# An antibody Fv against an ArsR-type helix-turn-helix protein

An arginine on a β-strand of the target, an HTH arsR-type domain-containing protein, lay within reach of both chains of the antibody Fv examined here. Around it, the site took in a neighboring strand, a polar loop and a partly hydrophobic patch of helices.

Target sequence: MVQFVHPARQDITLAGVLAALADPARLMIVKSLIGQKDCMSCTAAAPCPDMAKSTLSNHFRVLREAGLIHTTKQGVEHRNAVRVADINARFPGLLKTILKHADE

Starting Fv: VH: QVQLVQSGAEVKKPGASVKVSCKAFGYNFEDYYVHWVRQAPGQGLEWVGWILPALEATNYAQKFQGRVTMTRDTSISTAYMELSRLRSDDTAVYYCARLNDHTRGLGIWGQGTMVTVSS VL: DIQMTQSPSSVSASVGDRVTIACRASESVRSRLNWYQQRPGKAPQLLIYAASSLASGVPSRFSGSGSGTDFTLTINSLQPEDFATYYCQQNTNGRITFGGGTKLEIK

Co-folded model of the target and the binder:
């Protein structure tokens, strides 16, 4: 079974995190995952309600490769979660401050 | 040796507030969601809300919005749930539980805190 | 919020029996359904996650199945320690809801 490859904690870089979060859609995806809302529900007025599945999948790939999210396979679906422990260990306070201002 | 230890039983009058504590041992407290779930005598489980200590992020069940506040003190690895304007139907055992990031299930539970609301 | 309906509310069974408990969601929860066992006077314990995955230490006589809105917990060859209350629970949108519970009693 193919599994997703995630960077180790020590390989997460500030530049990588900031580059991944510079996109408004990815910022809102991370905020939604903190709220435990995985992907946009069919009724959500998410920041990307008309986004193609391939575009959304690419956003998750960018976040995953930067070390911001961990993706696991649960049955036939994927479940994503923010790597809070790893980001906080690398950059104390960074994620909290960014998300506080995510709608600005 | 991961565990959650809650404060002792409380007896309150209607209109009062109660603050239940949940102290974490054996893991990095900030990194995991803590859920609060209550159970009235002879009844089922009812979700109250969660807190993510690292971000001070919360989410409350609609039924409790405006009456519940969840906080934490990271220096002592402790989560709190405060419920105000208590009613007799708030009488329940209140549990804290830690969400496992992988399973997204509540795998570690506190022993429960009985809160009795009576005149 | 997503409503979870369990049936039956109680079941009487004997040691060695096979028991099936149903859980229905008011809208699709995909495979994001957990089962808990609660023995009298104890906190609940996670039994099954992601509809069908056994939590650590759970005996293989327990199994879960289903997806979308209809889910089943099956207990094969009941043991004395299995007489407890069982709850289903969804966690799809950050707002947990539990089923009403199914009490499994000795016949």
């Amino acid at each position: 079974m193919v599994q997703f490859v995630h960077p180790a904690r020590q390989d997460i870089t500030l530049a990588g995190v900031l580059a991944a979060l510079a996109d408004p859609a990815r910022l809102m995806i991370v905020k939604s995952l903190i709220g435990q809302k995985d992907c946009m529900s069919c009724t959500a007025a998410a920041p990307c309600p008309d986004m193609a599945k391939s575009t959304l999948s690419n956003h998750f790939r960018v976040l995953r490769e930067a070390g911001l999210i961990h993706t696991t396979k649960q049955g036939v679906e994927h479940r994503n979660a923010v790597r809070v422990a790893d980001i906080n260990a690398r950059f104390p306070g960074l994620l909290k401050t960014i998300l506080k201002h995510a709608d600005e | 040796q991961v565990q959650l230890v809650q404060s002792g039983a409380e007896v309150k009058k209607p209109g009062a507030s109660v603050k239940v504590s949940c102290k974490a041992f054996g893991y990095n407290f900030e990194d995991y969601y803590v859920h609060w779930v209550r159970q009235a005598p002879g009844q089922g489980l009812e979700w109250v809300g969660w807190i993510l200590p690292a971000l001070e992020a919360t989410n409350y069940a609609q039924k409790f919005q405006g009456r519940v506040t969840m906080t934490r003190d990271t220096s002592i690895s402790t989560a709190y749930m405060e419920l105000s304007r208590l009613r007799s139907d708030d009488t329940a055992v209140y549990y804290c539980a830690r969400l496992n990031d992988h399973t997204r299930g509540l795998g570690i539970w506190g022993q429960g805190t009985m809160v009795t609301v009576s005149s | 919020d997503i409503q979870m309906t369990q049936s039956p509310s109680s079941v009487s069974a004997s040691v060695g029996d096979r028991v099936t408990i149903a859980c229905r969601a008011s809208e699709s929860v995909r495979s994001r359904l957990n089962w808990y066992q609660q023995r009298p006077g104890k906190a609940p314990q996670l039994l099954i996650y992601a509809a069908s995955s056994l939590a650590s230490g759970v005996p293989s006589r327990f199994s879960g199945s289903g997806s979308g809105t209809d889910f089943t917990l099956t207990i094969n060859s009941l043991q004395p320690e299995d007489f407890a209350t069982y709850y289903c629970q969804q966690n799809t949108n950050g707002r947990i809801t539990f089923g009403g519970g199914t009490k499994l009693e000795i016949k």

All structures were computed, and each outcome reflects a prediction about the interface, not a measured affinity. Residues are numbered sequentially along each chain, without an antibody numbering scheme. Binder residues are marked VH or VL, and unmarked residues belong to the target.

In the starting model, that arginine, R79, met VH CDR3, VL CDR1 and VL CDR3. VH CDR1 and CDR2 covered I34 to Q36 and the helical residues A85, L95 and K96. Each variant was made from, and compared with, the best design so far, called the template.

## VH CDR2 beside K96

The mutation VH E56D shortened a glutamate that formed a salt bridge with K96. Predicted binding was about the same, and the template was kept. The aspartate only grazed the lysine, which suggests that the salt bridge had contributed little.

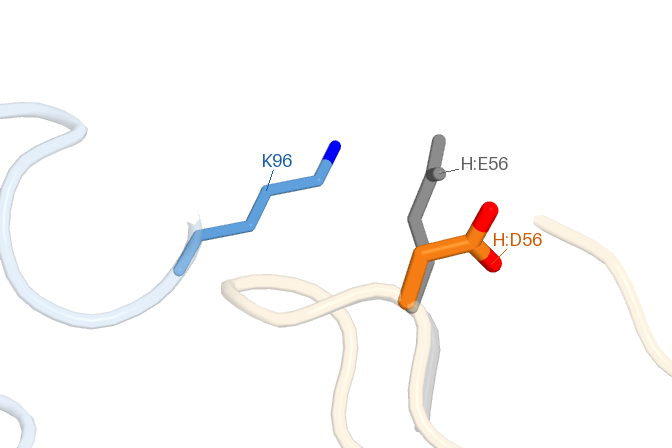
VH E56D beside K96, with the old side chain in gray, the new one in orange and the target in blue. Throughout, dashed lines are the polar contacts of just the one model drawn; the description keeps to bonds found in a majority of the models.

## VH CDR3 and the strands

VH R104W replaced an arginine that hydrogen-bonded to Q36 and lay against R79, close to its positive charge. This variant was predicted to bind more tightly and became the template. The tryptophan rested on Q74, R79 and A81, although a main-chain hydrogen bond between VL G94 and Q36 was lost. The gain probably came from exchanging charge repulsion for a broad, neutral ring, a favorable partner for an arginine side chain.

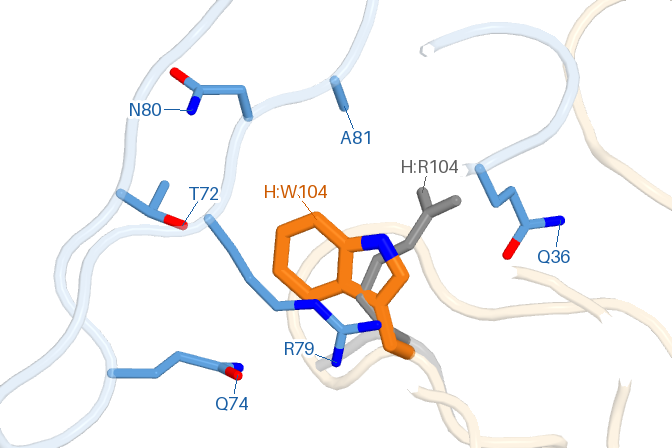
VH R104W among Q36, Q74, R79 and A81.

In the same loop, VH D101T changed an aspartate that had no consistent contact with the target. The result was expected to be a stronger binder, and the mutation was carried forward. Threonine settled against A81, and VH H102 gained contact with H70 and T72, while VL R32 lost its packing against E77. A small, uncharged side chain is easier to bury than a carboxylate, which may have let the loop fit the strands more closely.

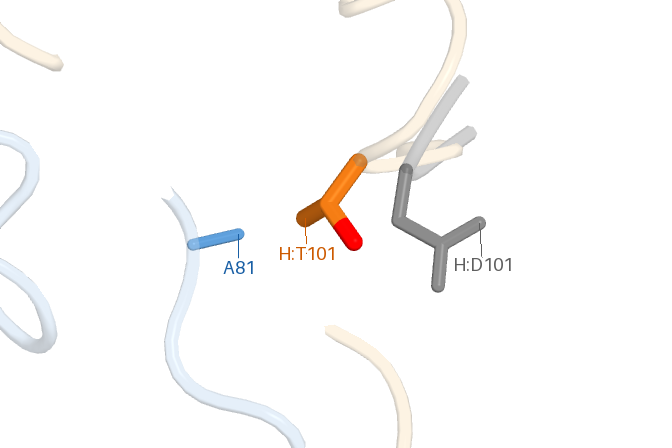
VH D101T next to A81.

## VH CDR2, the helices and the adjoining loop

VH A54K put a long, positive side chain where alanine had made only glancing contact with V84, N88 and K96. The variant was predicted to bind far more weakly and was set aside. Lysine reached N88, but the Fv shifted on the target: VH T101 left A81, and VH W104 left Q74 and A81. A positive charge was probably unwelcome so near K96, and the disturbance extended to a different CDR.

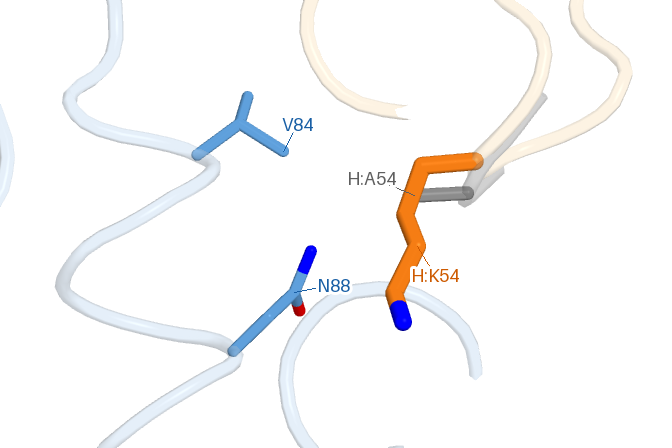
VH A54K with V84 and N88.

The tryptophan replaced in VH W50K had lain across G35 and Q36. With lysine there, the Fv was expected to be a much weaker binder, so the tryptophan stayed. The complex could not be modelled reliably, leaving the new contacts unknown. Glycine leaves the backbone open to a flat ring, and a flexible, charged chain was presumably a poor substitute on such a surface.

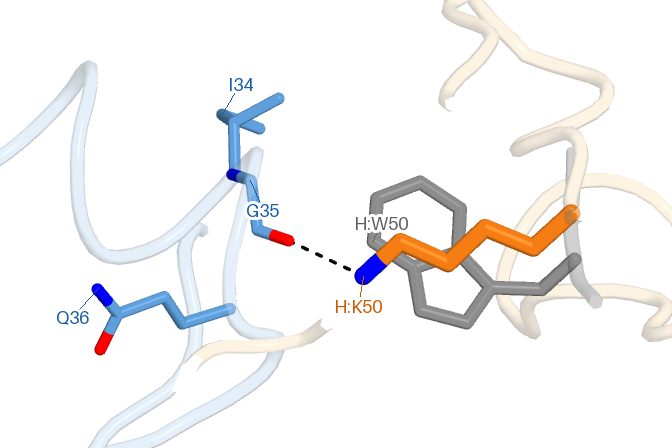
VH W50K with I34, G35 and Q36.

## The CDR3 loops around R79

VH W104P exchanged the ring that touched Q36, Q74, R79 and A81 in the template for proline. Predicted binding became far weaker, and the mutation was dropped. No dependable placement of the Fv emerged, so any explanation rests on chemistry alone. Proline offers much less surface, lacks a backbone NH and restricts the main chain, and it may have both emptied the site and distorted the loop.

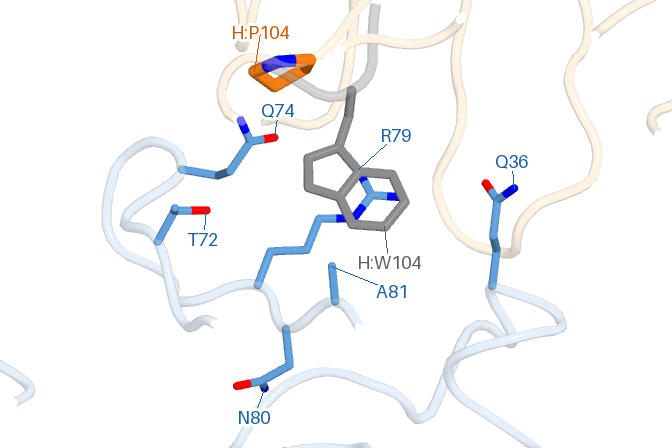
VH W104P, laid onto the template's pose, with Q36, Q74, R79 and A81.

One residue earlier, VH T103R altered a threonine whose backbone hydrogen-bonded to Q74. This Fv was predicted to bind much more weakly than the template, which was retained. The arginine merely brushed R79. Elsewhere, VH T101 lost A81, VH H102 lost H70, and VH D31 lost a hydrogen bond to N88. A long cation near R79 plausibly pushed the loop out of its close fit with the strands.

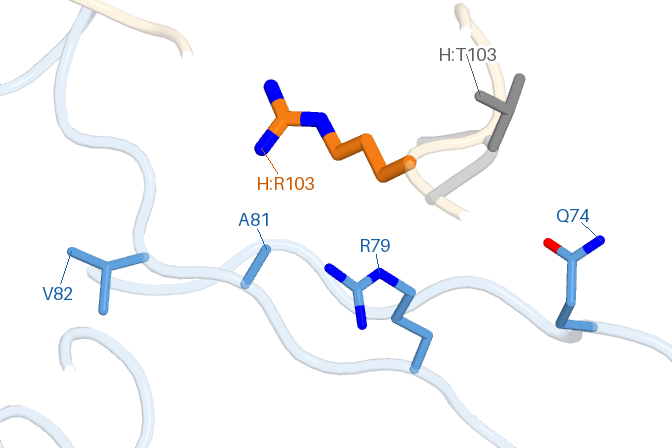
VH T103R with Q74, R79, A81 and V82.

VL N93S trimmed an asparagine that skimmed G35, Q36, K37 and R79. It made no appreciable difference to predicted binding and was not adopted. Serine remained on the fringe of the same residues and of A46, so neither side chain appeared to bear much of the interface.

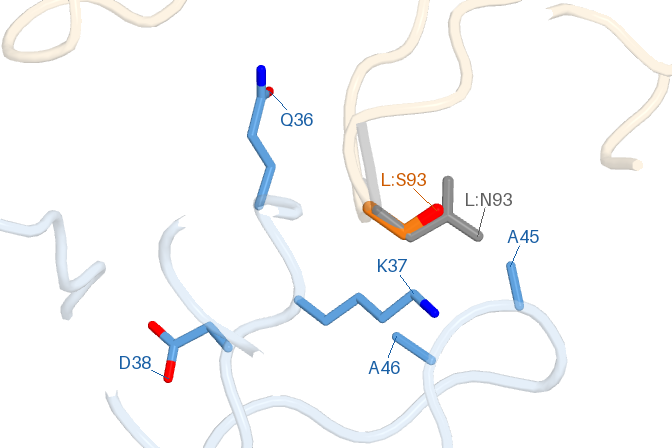
VL N93S near Q36, K37, D38 and A46.

## VH CDR2 and the helical patch

VH A54F introduced an aromatic ring in place of the alanine that scarcely reached V84, N88 and K96. The variant was expected to be a stronger binder and became the template, now carrying VH W104, VH T101 and VH F54. Phenylalanine fitted against V84, N88, L95 and K96. In addition, VH D31 gained contact with V84, and VH L55 with L99. The ring probably filled a largely nonpolar space that alanine had left open. By implication, lysine had fared poorly here because of its charge or shape, more than its size.

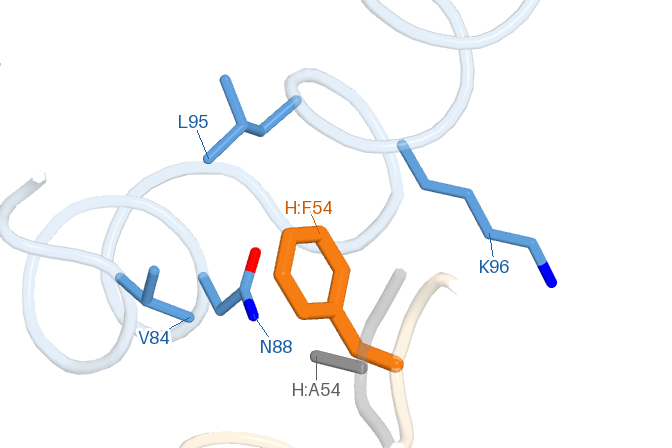
VH A54F among V84, N88, L95 and K96.

## CDR1 of VL and VH

VL R30S removed an arginine that lay against M40 and E77 and formed a salt bridge with the latter. The variant was predicted to bind about as tightly as the template, which stayed in place. Serine hydrogen-bonded to E77. A neutral polar contact was apparently enough here, perhaps because water competes for charged groups and reduces the value of a salt bridge.

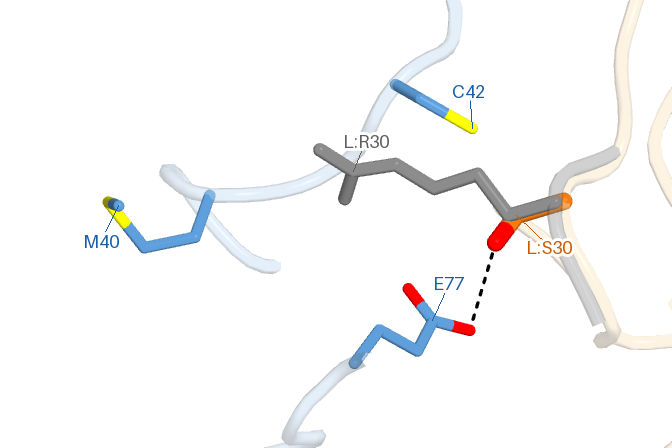
VL R30S with M40, C42 and E77.

VL R30Y replaced the same arginine, with its contacts to M40 and E77, by a large aromatic residue. Expected binding strength hardly moved, and the arginine was kept. Tyrosine leaned on E77 and hydrogen-bonded to the backbone of S41, while VL N91 lost a hydrogen bond to Q36. The gains and losses may have roughly cancelled.

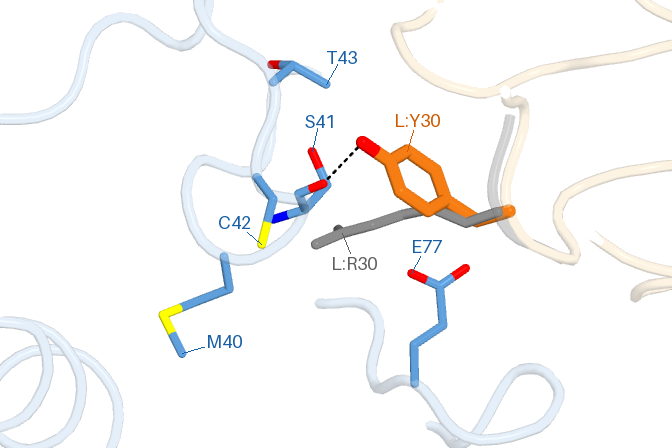
VL R30Y with M40, S41, T43 and E77.

Over at the helices, VH D31V changed an aspartate that touched V84 and A85 and hydrogen-bonded to N88. The Fv was predicted to bind more weakly, so the mutation went no further. Valine preserved the contacts with V84 and A85, but its side chain could not bond to N88. That loss was the likeliest cause: even beside nonpolar residues, a polar group with a well-placed partner can be worth more than added hydrophobicity.

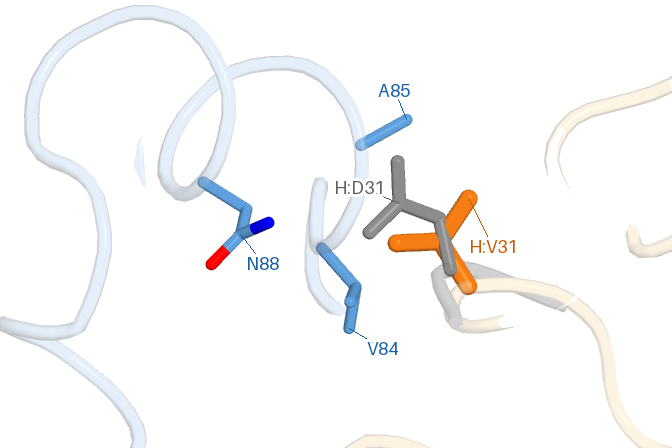
VH D31V beside V84, A85 and N88.

VL R32W replaced an arginine in mixed surroundings. It formed salt bridges with D38 and E77 and lay against both E77 and the like-charged R79. The variant was expected to be neither a stronger nor a weaker binder, and the template stood. Tryptophan covered Q74 and R79. New hydrogen bonds joined VL S31 to E77 and the backbone of VL T92 to R79, while the bond from VL N91 to Q36 disappeared. Unlike the same substitution at VH position 104, this one gave up salt bridges, which may have offset the relief from repulsion.

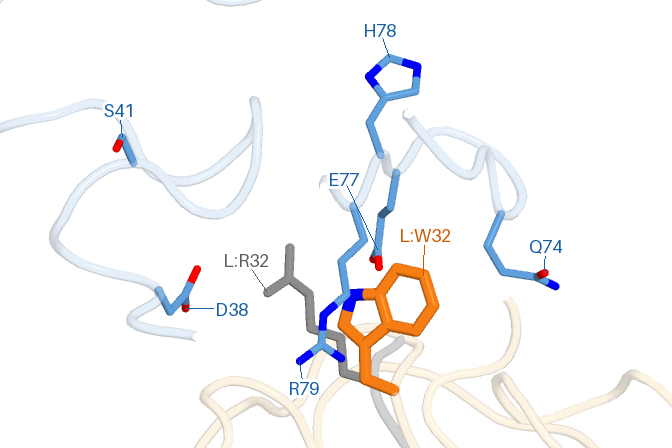
VL R32W among D38, Q74, E77 and R79.

VL S31Y enlarged a serine that had only faint contact with Q74, G75 and E77. Predicted affinity stayed level, and the serine was retained. Tyrosine spread over Q74, G75 and V76, and the contacts did not explain why this extra packing brought no benefit.

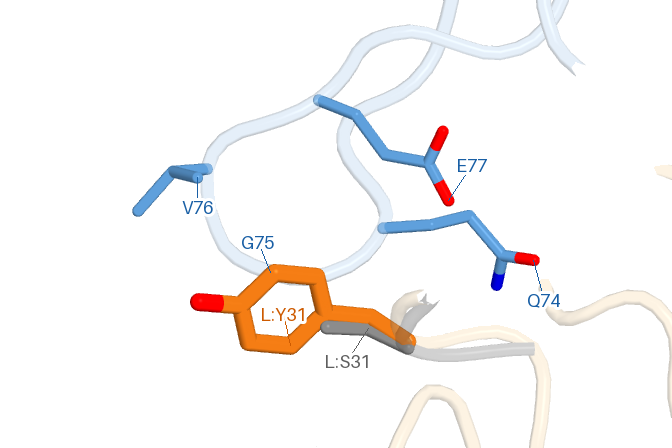
VL S31Y along Q74, G75, V76 and E77.

VL R32E reversed the charge of the arginine that paired with D38 and E77 beside R79. The variant was predicted to bind much as the template did and was not carried forward. Glutamate rested against Q74 and R79 and formed a salt bridge with R79. VL R30 gained a hydrogen bond to the H78 backbone and VL N93 met A45, but VL N91 lost its bond to Q36. With both charges available on the target, the mutation seems to have traded one set of partners for another.

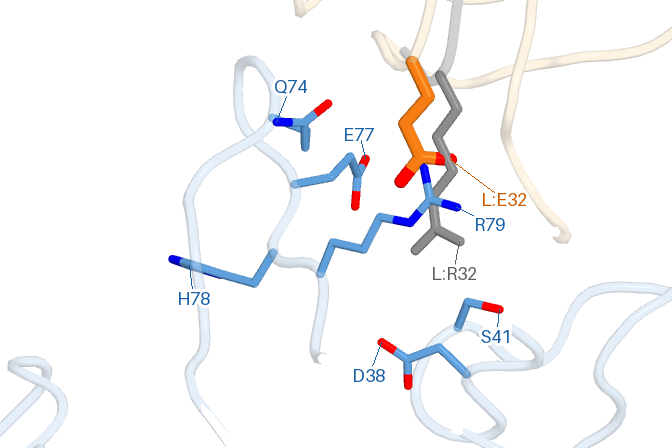
VL R32E with D38, Q74, E77 and R79.

VL R32Y placed a neutral phenol at that position, again removing the arginine's salt bridges to D38 and E77. Modelled binding was essentially unchanged, as was the choice of template. Tyrosine contacted Q74, E77 and R79 and hydrogen-bonded to S41, while VL R30 bonded to the backbone of C42. Positive, negative and aromatic residues thus all found partners here, apparently of similar worth.

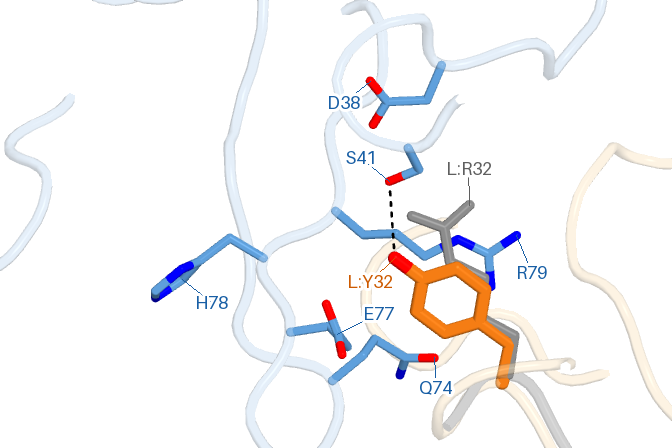
VL R32Y with S41, Q74, E77 and R79.

## Contacts at Q74 and E77

VH T103H replaced a threonine that, in this template, only just reached Q74. The Fv was expected to be a comparable binder, and threonine was kept. The histidine's backbone hydrogen-bonded to Q74, while VH W50 lost contact with Q36. Histidine is shorter than arginine and mostly uncharged, which may explain why it was tolerated where arginine had not been.

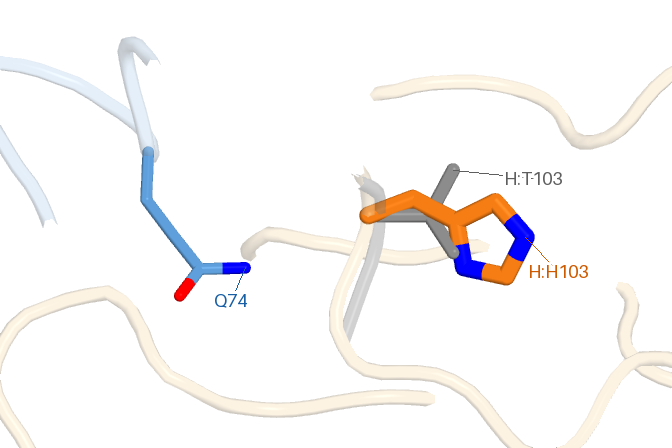
VH T103H next to Q74.

VL R30F substituted a nonpolar ring for the arginine that touched M40 and paired with E77. The prediction showed no clear change in binding, and the template remained. Phenylalanine lay against S41, T43 and E77, and VL R32 gained a hydrogen bond to S41. Together with the serine and tyrosine variants, this suggested that the position required neither a charge nor a particular size.

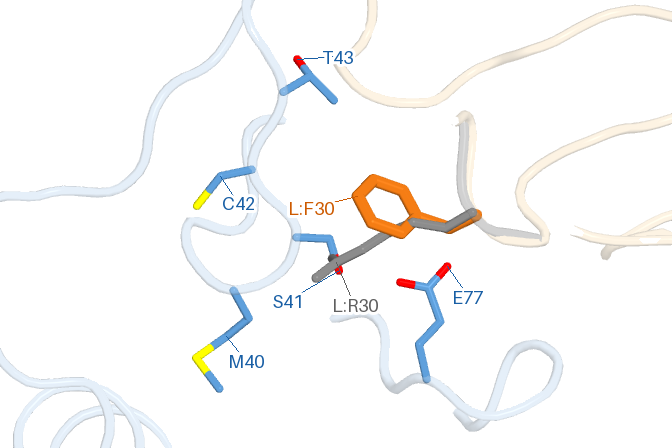
VL R30F with M40, S41, T43 and E77.

## The interface as a whole

The best design carried VH A54F, VH D101T and VH R104W. It was predicted to bind far more tightly than the starting Fv, and its interface was modelled with confidence.

Final Fv: VH: QVQLVQSGAEVKKPGASVKVSCKAFGYNFEDYYVHWVRQAPGQGLEWVGWILPFLEATNYAQKFQGRVTMTRDTSISTAYMELSRLRSDDTAVYYCARLNTHTWGLGIWGQGTMVTVSS VL: DIQMTQSPSSVSASVGDRVTIACRASESVRSRLNWYQQRPGKAPQLLIYAASSLASGVPSRFSGSGSGTDFTLTINSLQPEDFATYYCQQNTNGRITFGGGTKLEIK

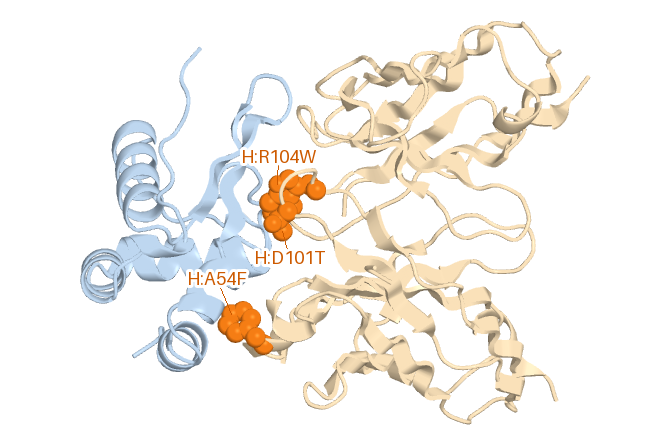
The final complex, with the target in pale blue, the Fv in pale orange and the side chains that differ from the start as orange spheres.

The predictions favored an interface carried by VH, with aromatic side chains on separate parts of the site: VH W50 over G35 and Q36, VH F54 against the helical patch around V84 and L95, and VH W104 against Q36, R79 and A81. They also favored a small, neutral residue at VH position 101, next to A81, and a hydrogen-bonding partner for N88 at VH position 31. VH Y33, VH L52 and VH L55 around I34, and VH H102 on the strands, also made contacts, but their preferences were not tested.

The changes to avoid, by these predictions, were long, positive side chains at VH positions 50, 54, 103 and 104, proline at VH position 104, and loss of the polar group facing N88. VH position 56 and VL positions 30, 31, 32 and 93 accepted every substitution tried, even when salt bridges were lost. For this target, the models favored close, uncharged packing by VH against the strands and helices, and were largely indifferent to how the surrounding charges were paired.